Antibody Fv designs against a Trm112 family protein from Nitrosarchaeum sp.

The target is a Trm112 family protein from Nitrosarchaeum sp.; the sequence shown may be one domain of it.

Target sequence: MNKTLIDILACPIDKNHPLELYEIKEKNNVVSEGVLFCPKCSRFYPIIEEIPIMLPDELRNKEQEIEFLTNNKRNLPEKIITMANPWHL

Starting design, an antibody Fv with a heavy chain (HC) and a light chain (LC), each numbered sequentially: VH: EVQLVESGGGLVQPGGSLRLSCAASGFTDSYLDFHWVRQAPGKGLEWVASIYTSYDITSYADSVKGRFTISADTSKNTAYLQMNSLRAEDTAVYYCARPDLNSDYIDKTFVFFHYWGQGTLVTVSS VL: DIQMTQSPSSLSASVGDRVTITCRASQSIGRALAWYQQKPGKAPKLLIYSGKTLQSGVPSRFSGSRSGTDFTLTISSLQPEDFATYYCQQGLFFVPITFGQGTKVEIK

Predicted structure:
């Protein structure tokens, strides 16, 4: 994800803008892994393979996103890891 | 069995208006996203507008923003493109297009056009 | 906006030739890229999506690849029905959708 996209991205559920960006991996100013977080509804949206997963809850994959949180537990704040919607650790 | 059928194209004077329709049939999913892509004679493809009905979101190309309005009637599986203040550069074949949402998890975030209509010609001329 | 720079603008080739068309994104799009074929008077047809995934019913002589922001469509052995115009398209959600300028493939 190019960081300049944060200026136009909004929560797909409540349209809140701006979203909070938490970087896990970056290469050449591109976020390859990270999280977009909506402070209004507390939803997290993983960034995987440079792509922000900006989907409604019913189209998301819980098993894969729980694995993502587990693998990145040390790199993300507690409000995401243990408290975020639609699911957390 | 999936079909997209555009209608409403024609000849119009500069400053005039037209409303295009896209009727969808044979789709099994509940997420009815519609996209308009146009092609001027002898030119390339240009995205015009999108409606994402599940998110209640519309998006427009800068070249049409403020003049065109996309809408949908999900009960009729139909999208509309209201085109106002038409200009000569709006002359094109207008295609309705739609992604297939049966993709893998990450791929559902992408907007690709698996399905296209036949196109409807809009000519803006004095 | 994300600009898609496609090259070449046209090429001439013979049946059986290996054809390569390139597309560069002005910024990272991950694998959010599709390739289309369009014949005169017809709507575009999806060939490849997500950078390299072949659409159902598309012949295996078509392939896609990615290196960073550089994407390539390859036709391994050009057939008579492959003379057409080809477009790339970036498909990131929530950003303006953009196409490459097109590549016309003509018979030599």
């Amino acid at each position: 994800m190019n960081k300049t996209l944060i200026d136009i991205l909004a929560c797909p559920i409540d349209k809140n803008h701006p979203l909070e960006l938490y970087e896990i991996k970056e290469k050449n100013n591109v976020v390859s892994e990270g999280v977009l977080f909506c402070p209004k509804c507390s939803r997290f949206y993983p960034i995987i393979e440079e792509i922000p997963i900006m989907l409604p809850d019913e189209l998301r994959n819980k098993e894969q996103e729980i694995e993502f949180l587990t693998n990145n537990k040390r790199n993300l704040p507690e409000k995401i890891i243990t408290m975020a919607n639609p699911w957390h650790l | 069995e999936v079909q997209l059928v555009e209608s409403g194209g024609g000849l119009v004077q500069p400053g005039g208006s037209l409303r295009l329709s896209c009727a969808a049939s044979g789709f099994t999913d509940s997420y009815l996203d519609f996209h308009w892509v146009r092609q001027a004679p002898g030119k390339g493809l240009e995205w015009v507008a999108s409606i994402y009905t599940s998110y209640d979101i519309t998006s427009y190309a800068d070249s049409v923003k403020g003049r065109f309005t996309i809408s949908a009637d999900t009960s009729k599986n139909t999208a509309y493109l209201q085109m106002n203040s038409l200009r000569a550069e709006d002359t094109a074949v207008y295609y309705c297009a739609r992604p297939d949402l049966n993709s893998d998890y990450i791929d559902k975030t992408f907007v690709f056009f698996h399905y296209w209509g036949q196109g409807t010609l809009v000519t803006v001329s004095s | 906006d994300i600009q898609m720079t496609q090259s070449p603008s046209s090429l001439s080739a013979s049946v059986g030739d290996r054809v390569t068309i390139t597309c560069r994104a002005s910024q990272s799009i991950g694998r959010a890229l599709a390739w289309y074929q369009q014949k005169p008077g017809k709507a575009p047809k999806l060939l490849i999506y997500s950078g390299k995934t072949l659409q159902s019913g598309v012949p295996s002589r078509f392939s896609g690849s990615r290196s960073g922001t550089d994407f390539t469509l390859t036709i391994s052995s050009l057939q008579p029905e492959d003379f057409a115009t080809y477009y790339c398209q970036q498909g990131l959600f929530f950003v303006p959708i953009t196409f490459g300028q097109g590549t016309k493939v003509e018979i030599k």

Every structure and every effect described here was computed, by predicting the complex and scoring its binding interface; none was measured.

1. The first design changed the starting design, which was the working design at this point, with two swaps: HC D56A in CDR-H2 and LC L92N in CDR-L3. HC D56 had made a hydrogen bond to target K15 through its backbone, while LC L92 only grazed target L5 and I51. Predicted affinity fell, so the starting design stayed in place. A56 had no lasting contact and N92 merely brushed I51. Nearby, HC Y55 lost target P12 and HC K108 lost target L55. Polar asparagine probably suits oily neighbours less well than leucine, but the two swaps cannot be separated.

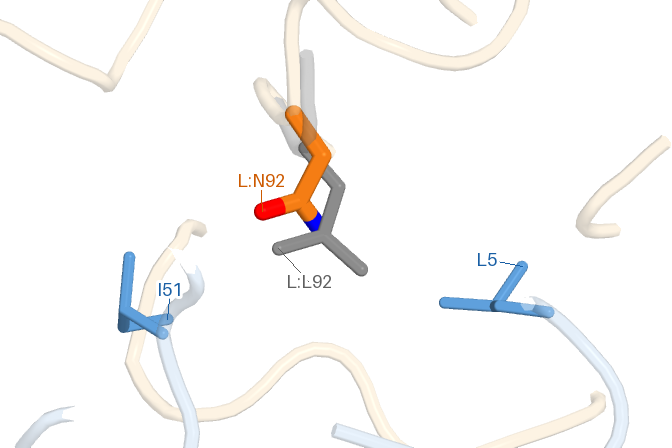
The LC L92N swap is shown with the old side chain in gray, the new one in orange and target residues L5 and I51 in blue. These views use one predicted model apiece and draw its polar contacts as dashes; the discussion ignores those that don't recur across predictions.

2. The next design paired HC Y55R in CDR-H2 with HC Y105S in CDR-H3. Y55 had packed against target P12 and P56. Y105 had covered target I53, L55, R60, N61, Q64 and E65, with a hydrogen bond to E65. The design was expected to be a weaker binder than the working design and was set aside. R55 kept only P56, and S105 touched nothing lasting. HC I106 also lost target I48, I51 and I53, although HC K108 gained L59. Serine is probably too small to replace the broad tyrosine ring.

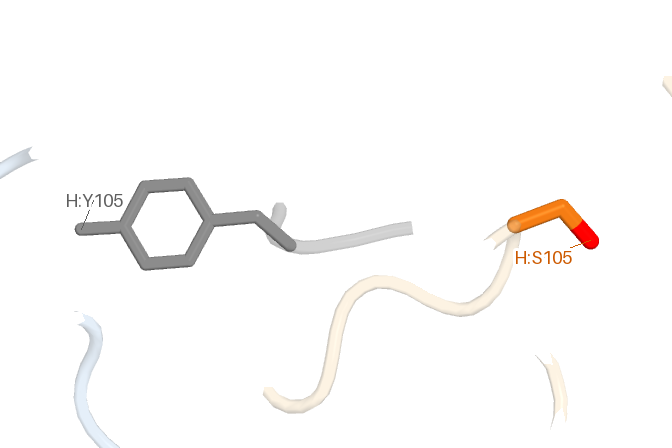
The HC Y105S swap is shown with the old binder laid onto the new pose; no target residue is close enough to be drawn.

3. Two heavy-chain swaps came next, D56Y in CDR-H2 and K108M in CDR-H3. D56 still supplied its backbone hydrogen bond to target K15, and K108 lay against target L55. The modelled interaction got weaker, and the working design did not change. Y56 made no steady contact, while M108 moved its packing from L55 to L59. HC Y55 gained L59 but lost P12, and HC Y31 lost its packing on E58. One plausible cost was the lost K15 bond, though the lysine was replaced at the same time.

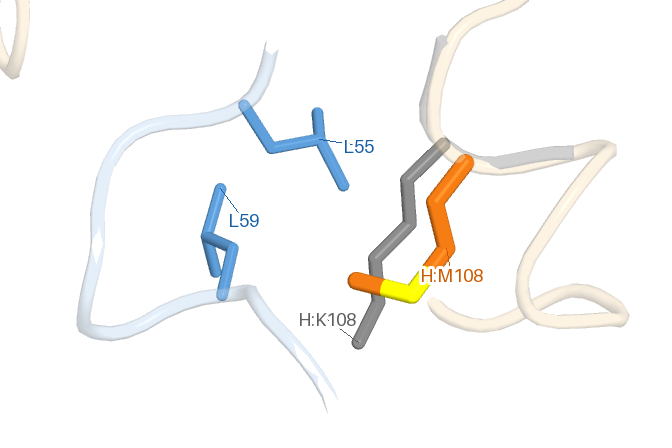
The HC K108M swap is shown beside target residues L55 and L59.

4. This design carried HC Y55D and HC Y105F. The old Y55 packed on target P12 and P56; the old Y105 had its wide contact with the target from I53 to E65, including the hydrogen bond to E65. Predicted affinity dropped sharply, and the working design was kept. Neither new side chain could be placed reliably in the model, so its contacts cannot explain the loss. Aspartate does lack tyrosine's ring and phenylalanine its hydroxyl, but which swap mattered more remains open.

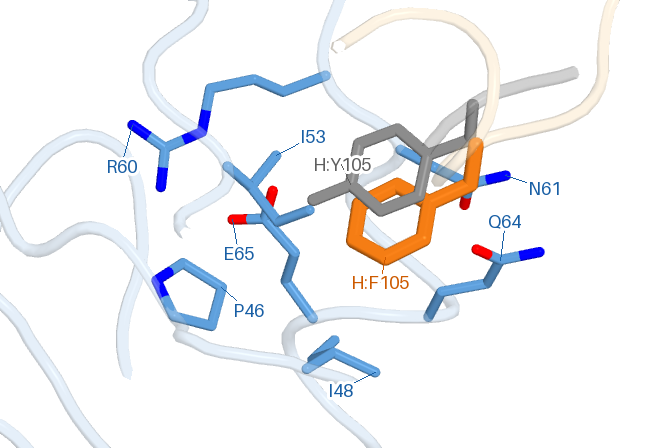
The HC Y105F swap is shown with target residues P46, I48, I53, R60, N61, Q64 and E65.

5. Here HC I57S in CDR-H2 was combined with HC D100K in CDR-H3. I57 had only grazed target K15, and D100 had no lasting contact with the target. This design was expected to be a stronger binder, and it became the new working design. S57 still just grazed K15 and K100 still touched nothing steadily, but HC K108 gained a side-chain hydrogen bond to the backbone of target L59. The contacts explain little of the gain; trading a negative for a positive charge may have suited the several glutamates on this face of the target.

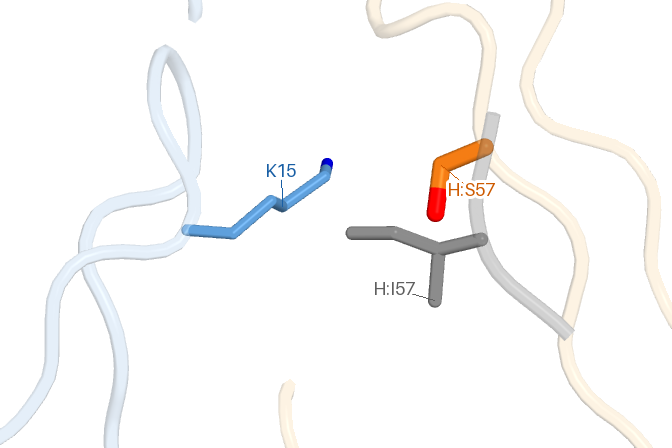
The HC I57S swap is shown beside target residue K15.

6. On that new background, HC Y55D was tried with LC R31V in CDR-L1. Y55 now packed on target P12, L55 and P56, and LC R31 formed a salt bridge with target E49. Predicted affinity fell by a large margin, and the working design held. D55 only grazed K15, V31 had no steady contact, and LC Q27 let go of target N2. A small acid cannot replace an aromatic ring over prolines, and valine cannot pair with a glutamate, so either swap may have contributed.

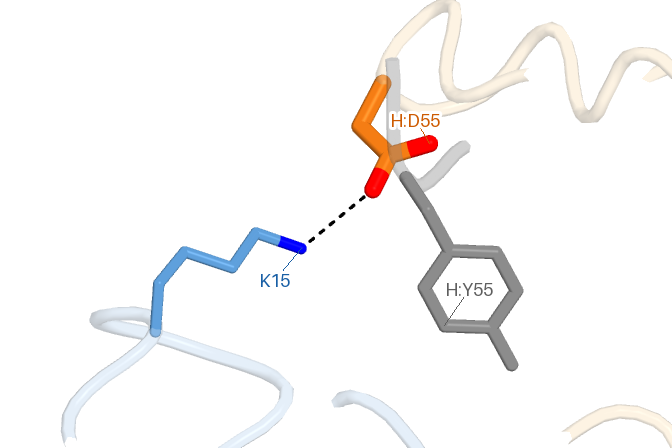
The HC Y55D swap is shown beside target residue K15, with the old binder laid onto the new pose.

7. The swaps in this design were HC I106L in CDR-H3 and LC I29N in CDR-L1. I106 had packed on target I48, E49, I51 and I53, whereas LC I29 barely met I51. The design was predicted to bind less well than the working design, which stayed as it was. L106 kept E49 and I51 but lost I48 and I53; N29 still only skimmed I51. HC T109 gained I51 and LC F93 gained M54, evidently without making up the difference. Leucine is as oily as isoleucine but shaped differently, which may explain the poorer fit.

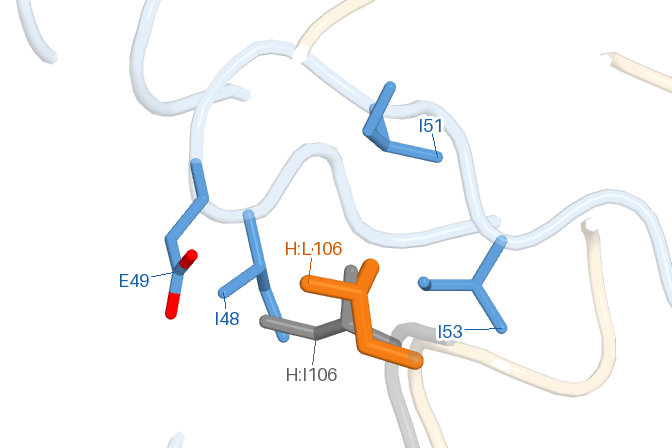
The HC I106L swap is shown among target residues I48, E49, I51 and I53.

8. Two CDR-L1 swaps followed, LC S28R and LC G30F. S28 had packed on target V30 and hydrogen-bonded to E50, while G30 only grazed E50 and I51. Predicted affinity was essentially unchanged, and the working design was retained. R28 formed a salt bridge with E50 and F30 packed on E50 and I51, but LC R66 lost its own salt bridge with E50 and LC Q27 lost N2. The new charge pair probably just stood in for the old one.

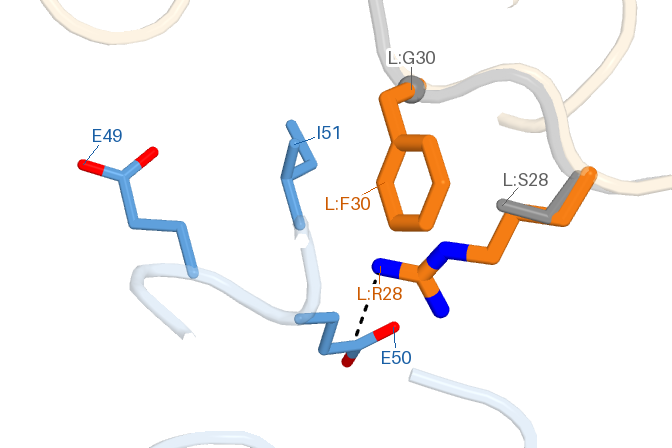
The LC S28R and G30F swaps are shown near target residues E49, E50 and I51, with the old binder laid onto the new pose.

9. In this design HC Y105Q was joined by HC T109S, both in CDR-H3. Y105 packed on target I53, R60, N61, Q64 and E65 and hydrogen-bonded to E65; T109 packed on I53 and L55. The modelled interaction weakened, leaving the working design in place. Q105 kept the bond to E65 and added one to the backbone of N61, yet lost its packing on Q64. S109 was left with only glancing contacts. Extra hydrogen bonding apparently did not repay the lost ring and methyl group.

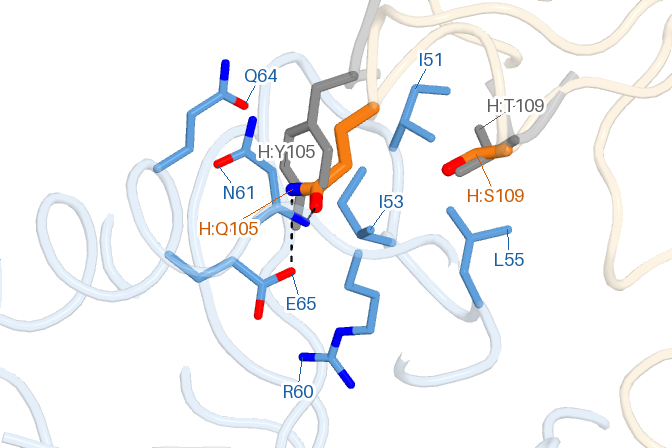
The HC Y105Q and T109S swaps are shown with target residues I51, I53, L55, R60, N61, Q64 and E65.

10. HC Y105I was then paired with LC F94L in CDR-L3. Y105 had the same contacts as before, and LC F94 packed on target L9, P52 and M54. The pair was expected to hurt binding, and the working design was not replaced. I105 reached only N61 and Q64, and L94 kept only M54. Isoleucine is oily but has neither a ring nor a hydroxyl, a likely handicap beside this mix of polar and oily residues.

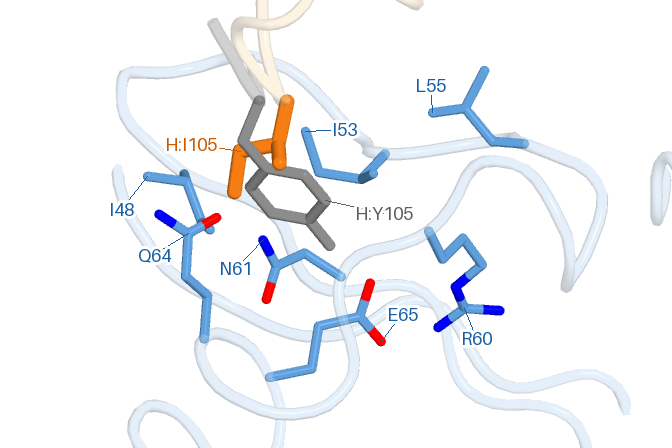
The HC Y105I swap is shown with target residues I48, I53, L55, R60, N61, Q64 and E65.

11. Next came HC S54G in CDR-H2 with HC I106L. S54 had only skimmed target E58, and I106 packed on I48, E49, I51 and I53. Predicted affinity decreased, so the working design carried on. G54 touched nothing steadily, and L106 kept every partner except I48. Leucine's different shape again seems a likely contributor, though glycine came with it.

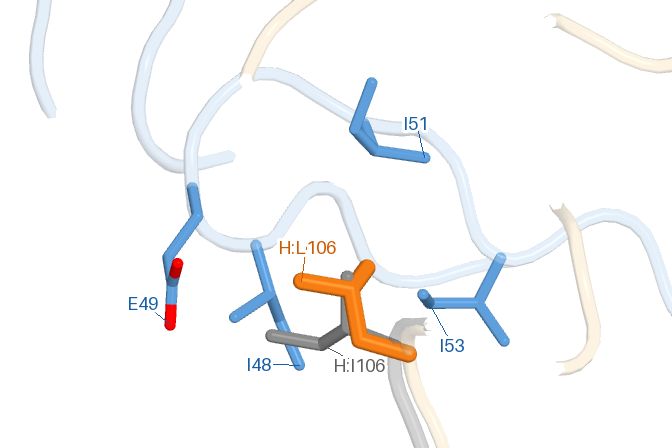
The HC I106L swap is shown among target residues I48, E49, I51 and I53.

12. The same CDR-H2 position now took a tyrosine, HC S54Y, alongside HC F110L in CDR-H3. S54 had merely brushed target E58, and F110 packed on I51. Predicted affinity rose, and this became the working design. Y54 packed on P56 and E58 and hydrogen-bonded to E58, while L110 kept the contact with I51. HC Y105 also gained L55. The new ring and hydroxyl are the likeliest source of the gain, though F110L was not tested alone.

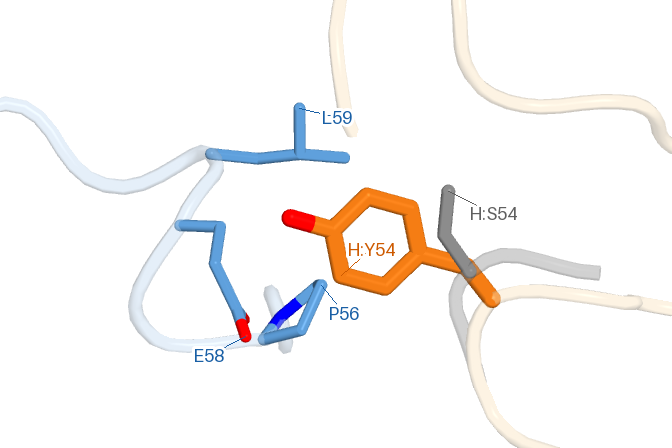
The HC S54Y swap is shown beside target residues P56, E58 and L59.

13. This design combined HC Y105W with LC F94V. Y105 now packed on target I48, I53, L55, N61, Q64 and E65 and hydrogen-bonded to E65; LC F94 packed on L9. The predicted strength barely moved, and the working design was kept. W105 held I48, N61, Q64 and E65 but lost I53, L55 and the hydrogen bond, while V94 touched L9 and P52. Tryptophan's large aromatic surface may have offset the missing bond.

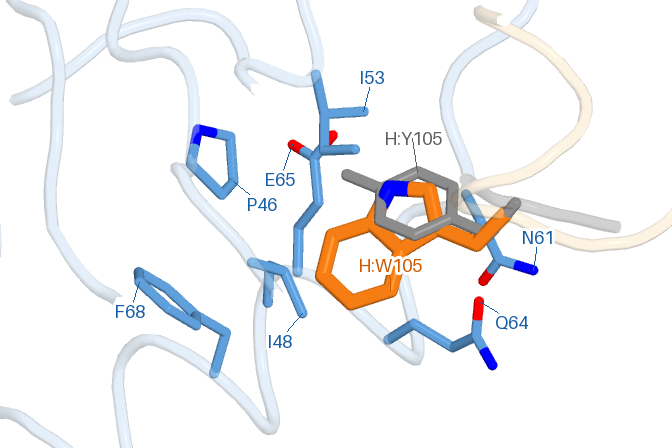
The HC Y105W swap is shown with target residues P46, I48, I53, N61, Q64, E65 and F68.

14. HC T109A in CDR-H3 was tried with LC F93L in CDR-L3. T109 packed on target I53 and L55, and its side chain hydrogen-bonded to the backbone of M54; LC F93 only grazed M54. The modelled interaction grew stronger, and this design became the working one. A109 kept both packing contacts without the hydrogen bond, L93 packed on M54, and LC V95 gained L5 and I8. Better oily contact on the light-chain side may have outweighed the lost bond.

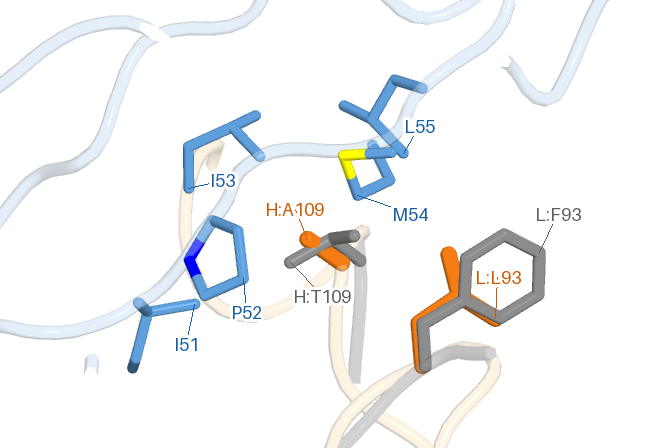
The HC T109A and LC F93L swaps are shown with target residues I51, P52, I53, M54 and L55.

15. Two swaps away from the contact surface followed: HC S30D in CDR-H1 and LC G51A in CDR-L2. Neither old residue had a lasting contact with the target. Predicted affinity stayed about level, and the working design stood. D30 and A51 made no steady contact either, which fits the flat result.

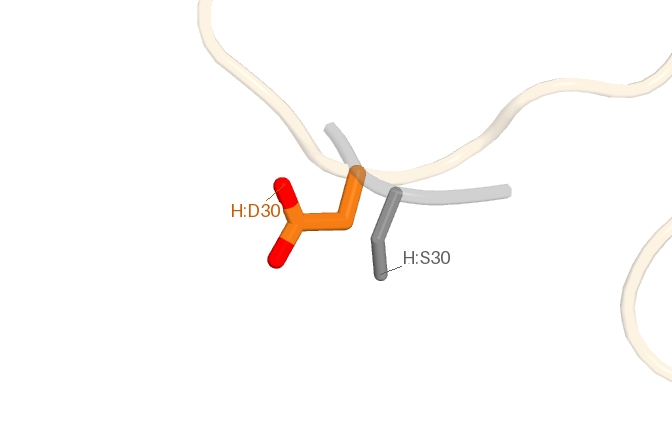
The HC S30D swap is shown; no target residue is close enough to be drawn.

16. HC Y54F and LC F94Y came together in the next design. Y54 packed on target P56 and E58 and hydrogen-bonded to E58; LC F94 packed on P12 and M54. The prediction showed no real change, and the working design remained. F54 kept the packing without the bond, and Y94 kept both partners. HC Y55 lost P12 and its hydrogen bond to the backbone of M54. The aromatic packing preserved at both positions may explain why so little changed.

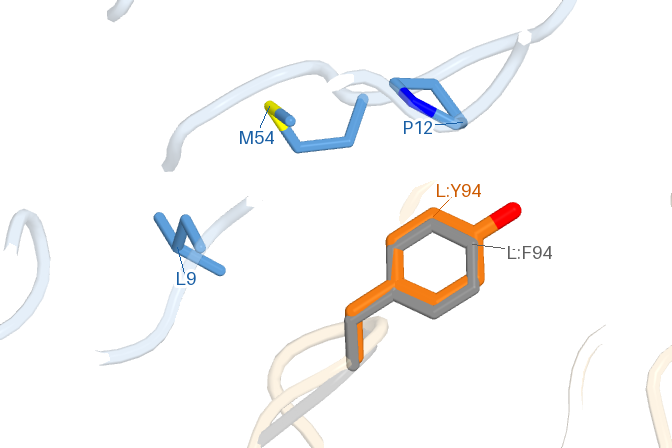
The LC F94Y swap is shown with target residues L9, P12 and M54.

17. The last design carried LC S28F and LC F94L. S28 packed on target V30 and hydrogen-bonded to E50 and to the backbone of M1; F94 packed on P12 and M54. It was expected to be a weaker binder, and the working design was unchanged. F28 packed on V30 and E50 but made neither hydrogen bond, while L94 kept both partners. HC Y54 also lost its bond to E58. Phenylalanine cannot hydrogen-bond through its side chain, a plausible part of the loss.

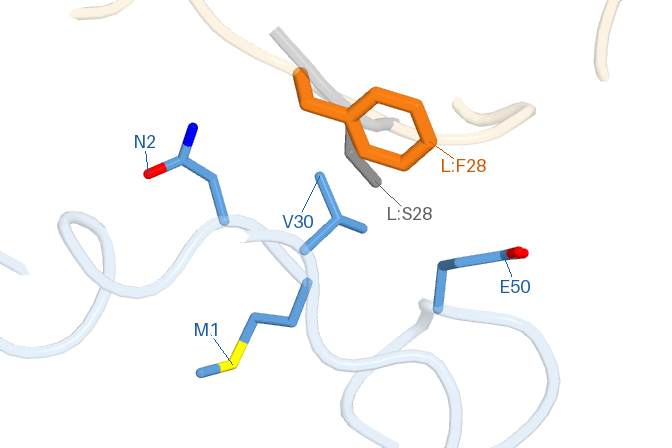
The LC S28F swap is shown with target residues M1, N2, V30 and E50.

The overall best was therefore the design from paragraph 14, predicted to bind far better than the starting design. It carried HC S54Y, I57S, D100K, T109A and F110L, and LC F93L.

Final design: VH: EVQLVESGGGLVQPGGSLRLSCAASGFTDSYLDFHWVRQAPGKGLEWVASIYTYYDSTSYADSVKGRFTISADTSKNTAYLQMNSLRAEDTAVYYCARPKLNSDYIDKALVFFHYWGQGTLVTVSS VL: DIQMTQSPSSLSASVGDRVTITCRASQSIGRALAWYQQKPGKAPKLLIYSGKTLQSGVPSRFSGSRSGTDFTLTISSLQPEDFATYYCQQGLLFVPITFGQGTKVEIK

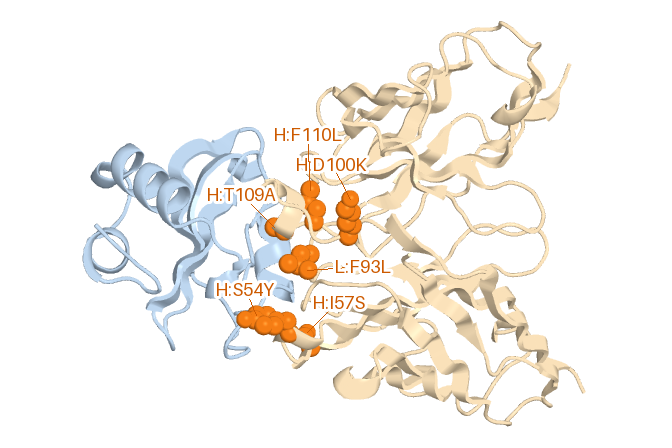
The whole final complex is shown with the target in pale blue, the binder in pale orange and the side chains that differ from the start as orange spheres.

What this target wants from a binder, as far as the predictions go, is a heavy chain rich in tyrosine against its P56-to-E65 stretch. At HC 105 they favor a large aromatic: tyrosine served best, tryptophan roughly matched it, and designs with serine, glutamine or isoleucine fell behind. Phenylalanine was seen only beside Y55D, so it remains unjudged. HC 55 also favors tyrosine, over target P12 and P56; both designs with aspartate there fell far behind, though each carried a second swap. At HC 54, a ring against P56 and E58 looks useful, and its hydroxyl may be dispensable.

Between these and the light chain, HC 106 favors isoleucine over leucine against target I48 to I53, while HC 109 accepts a small alanine. On the light chain, positive charge at R31 and R66 faces target E49 and E50, and position 28 favors a side chain that can bond to E50, whether serine or arginine. LC 93 and 95 suit oily side chains near M54, L5 and I8; LC 94 tolerated several, and its preference is unsettled. The predictions advise against small or acidic replacements for the key tyrosines, and against trading away polar partners of the target's glutamates without a substitute.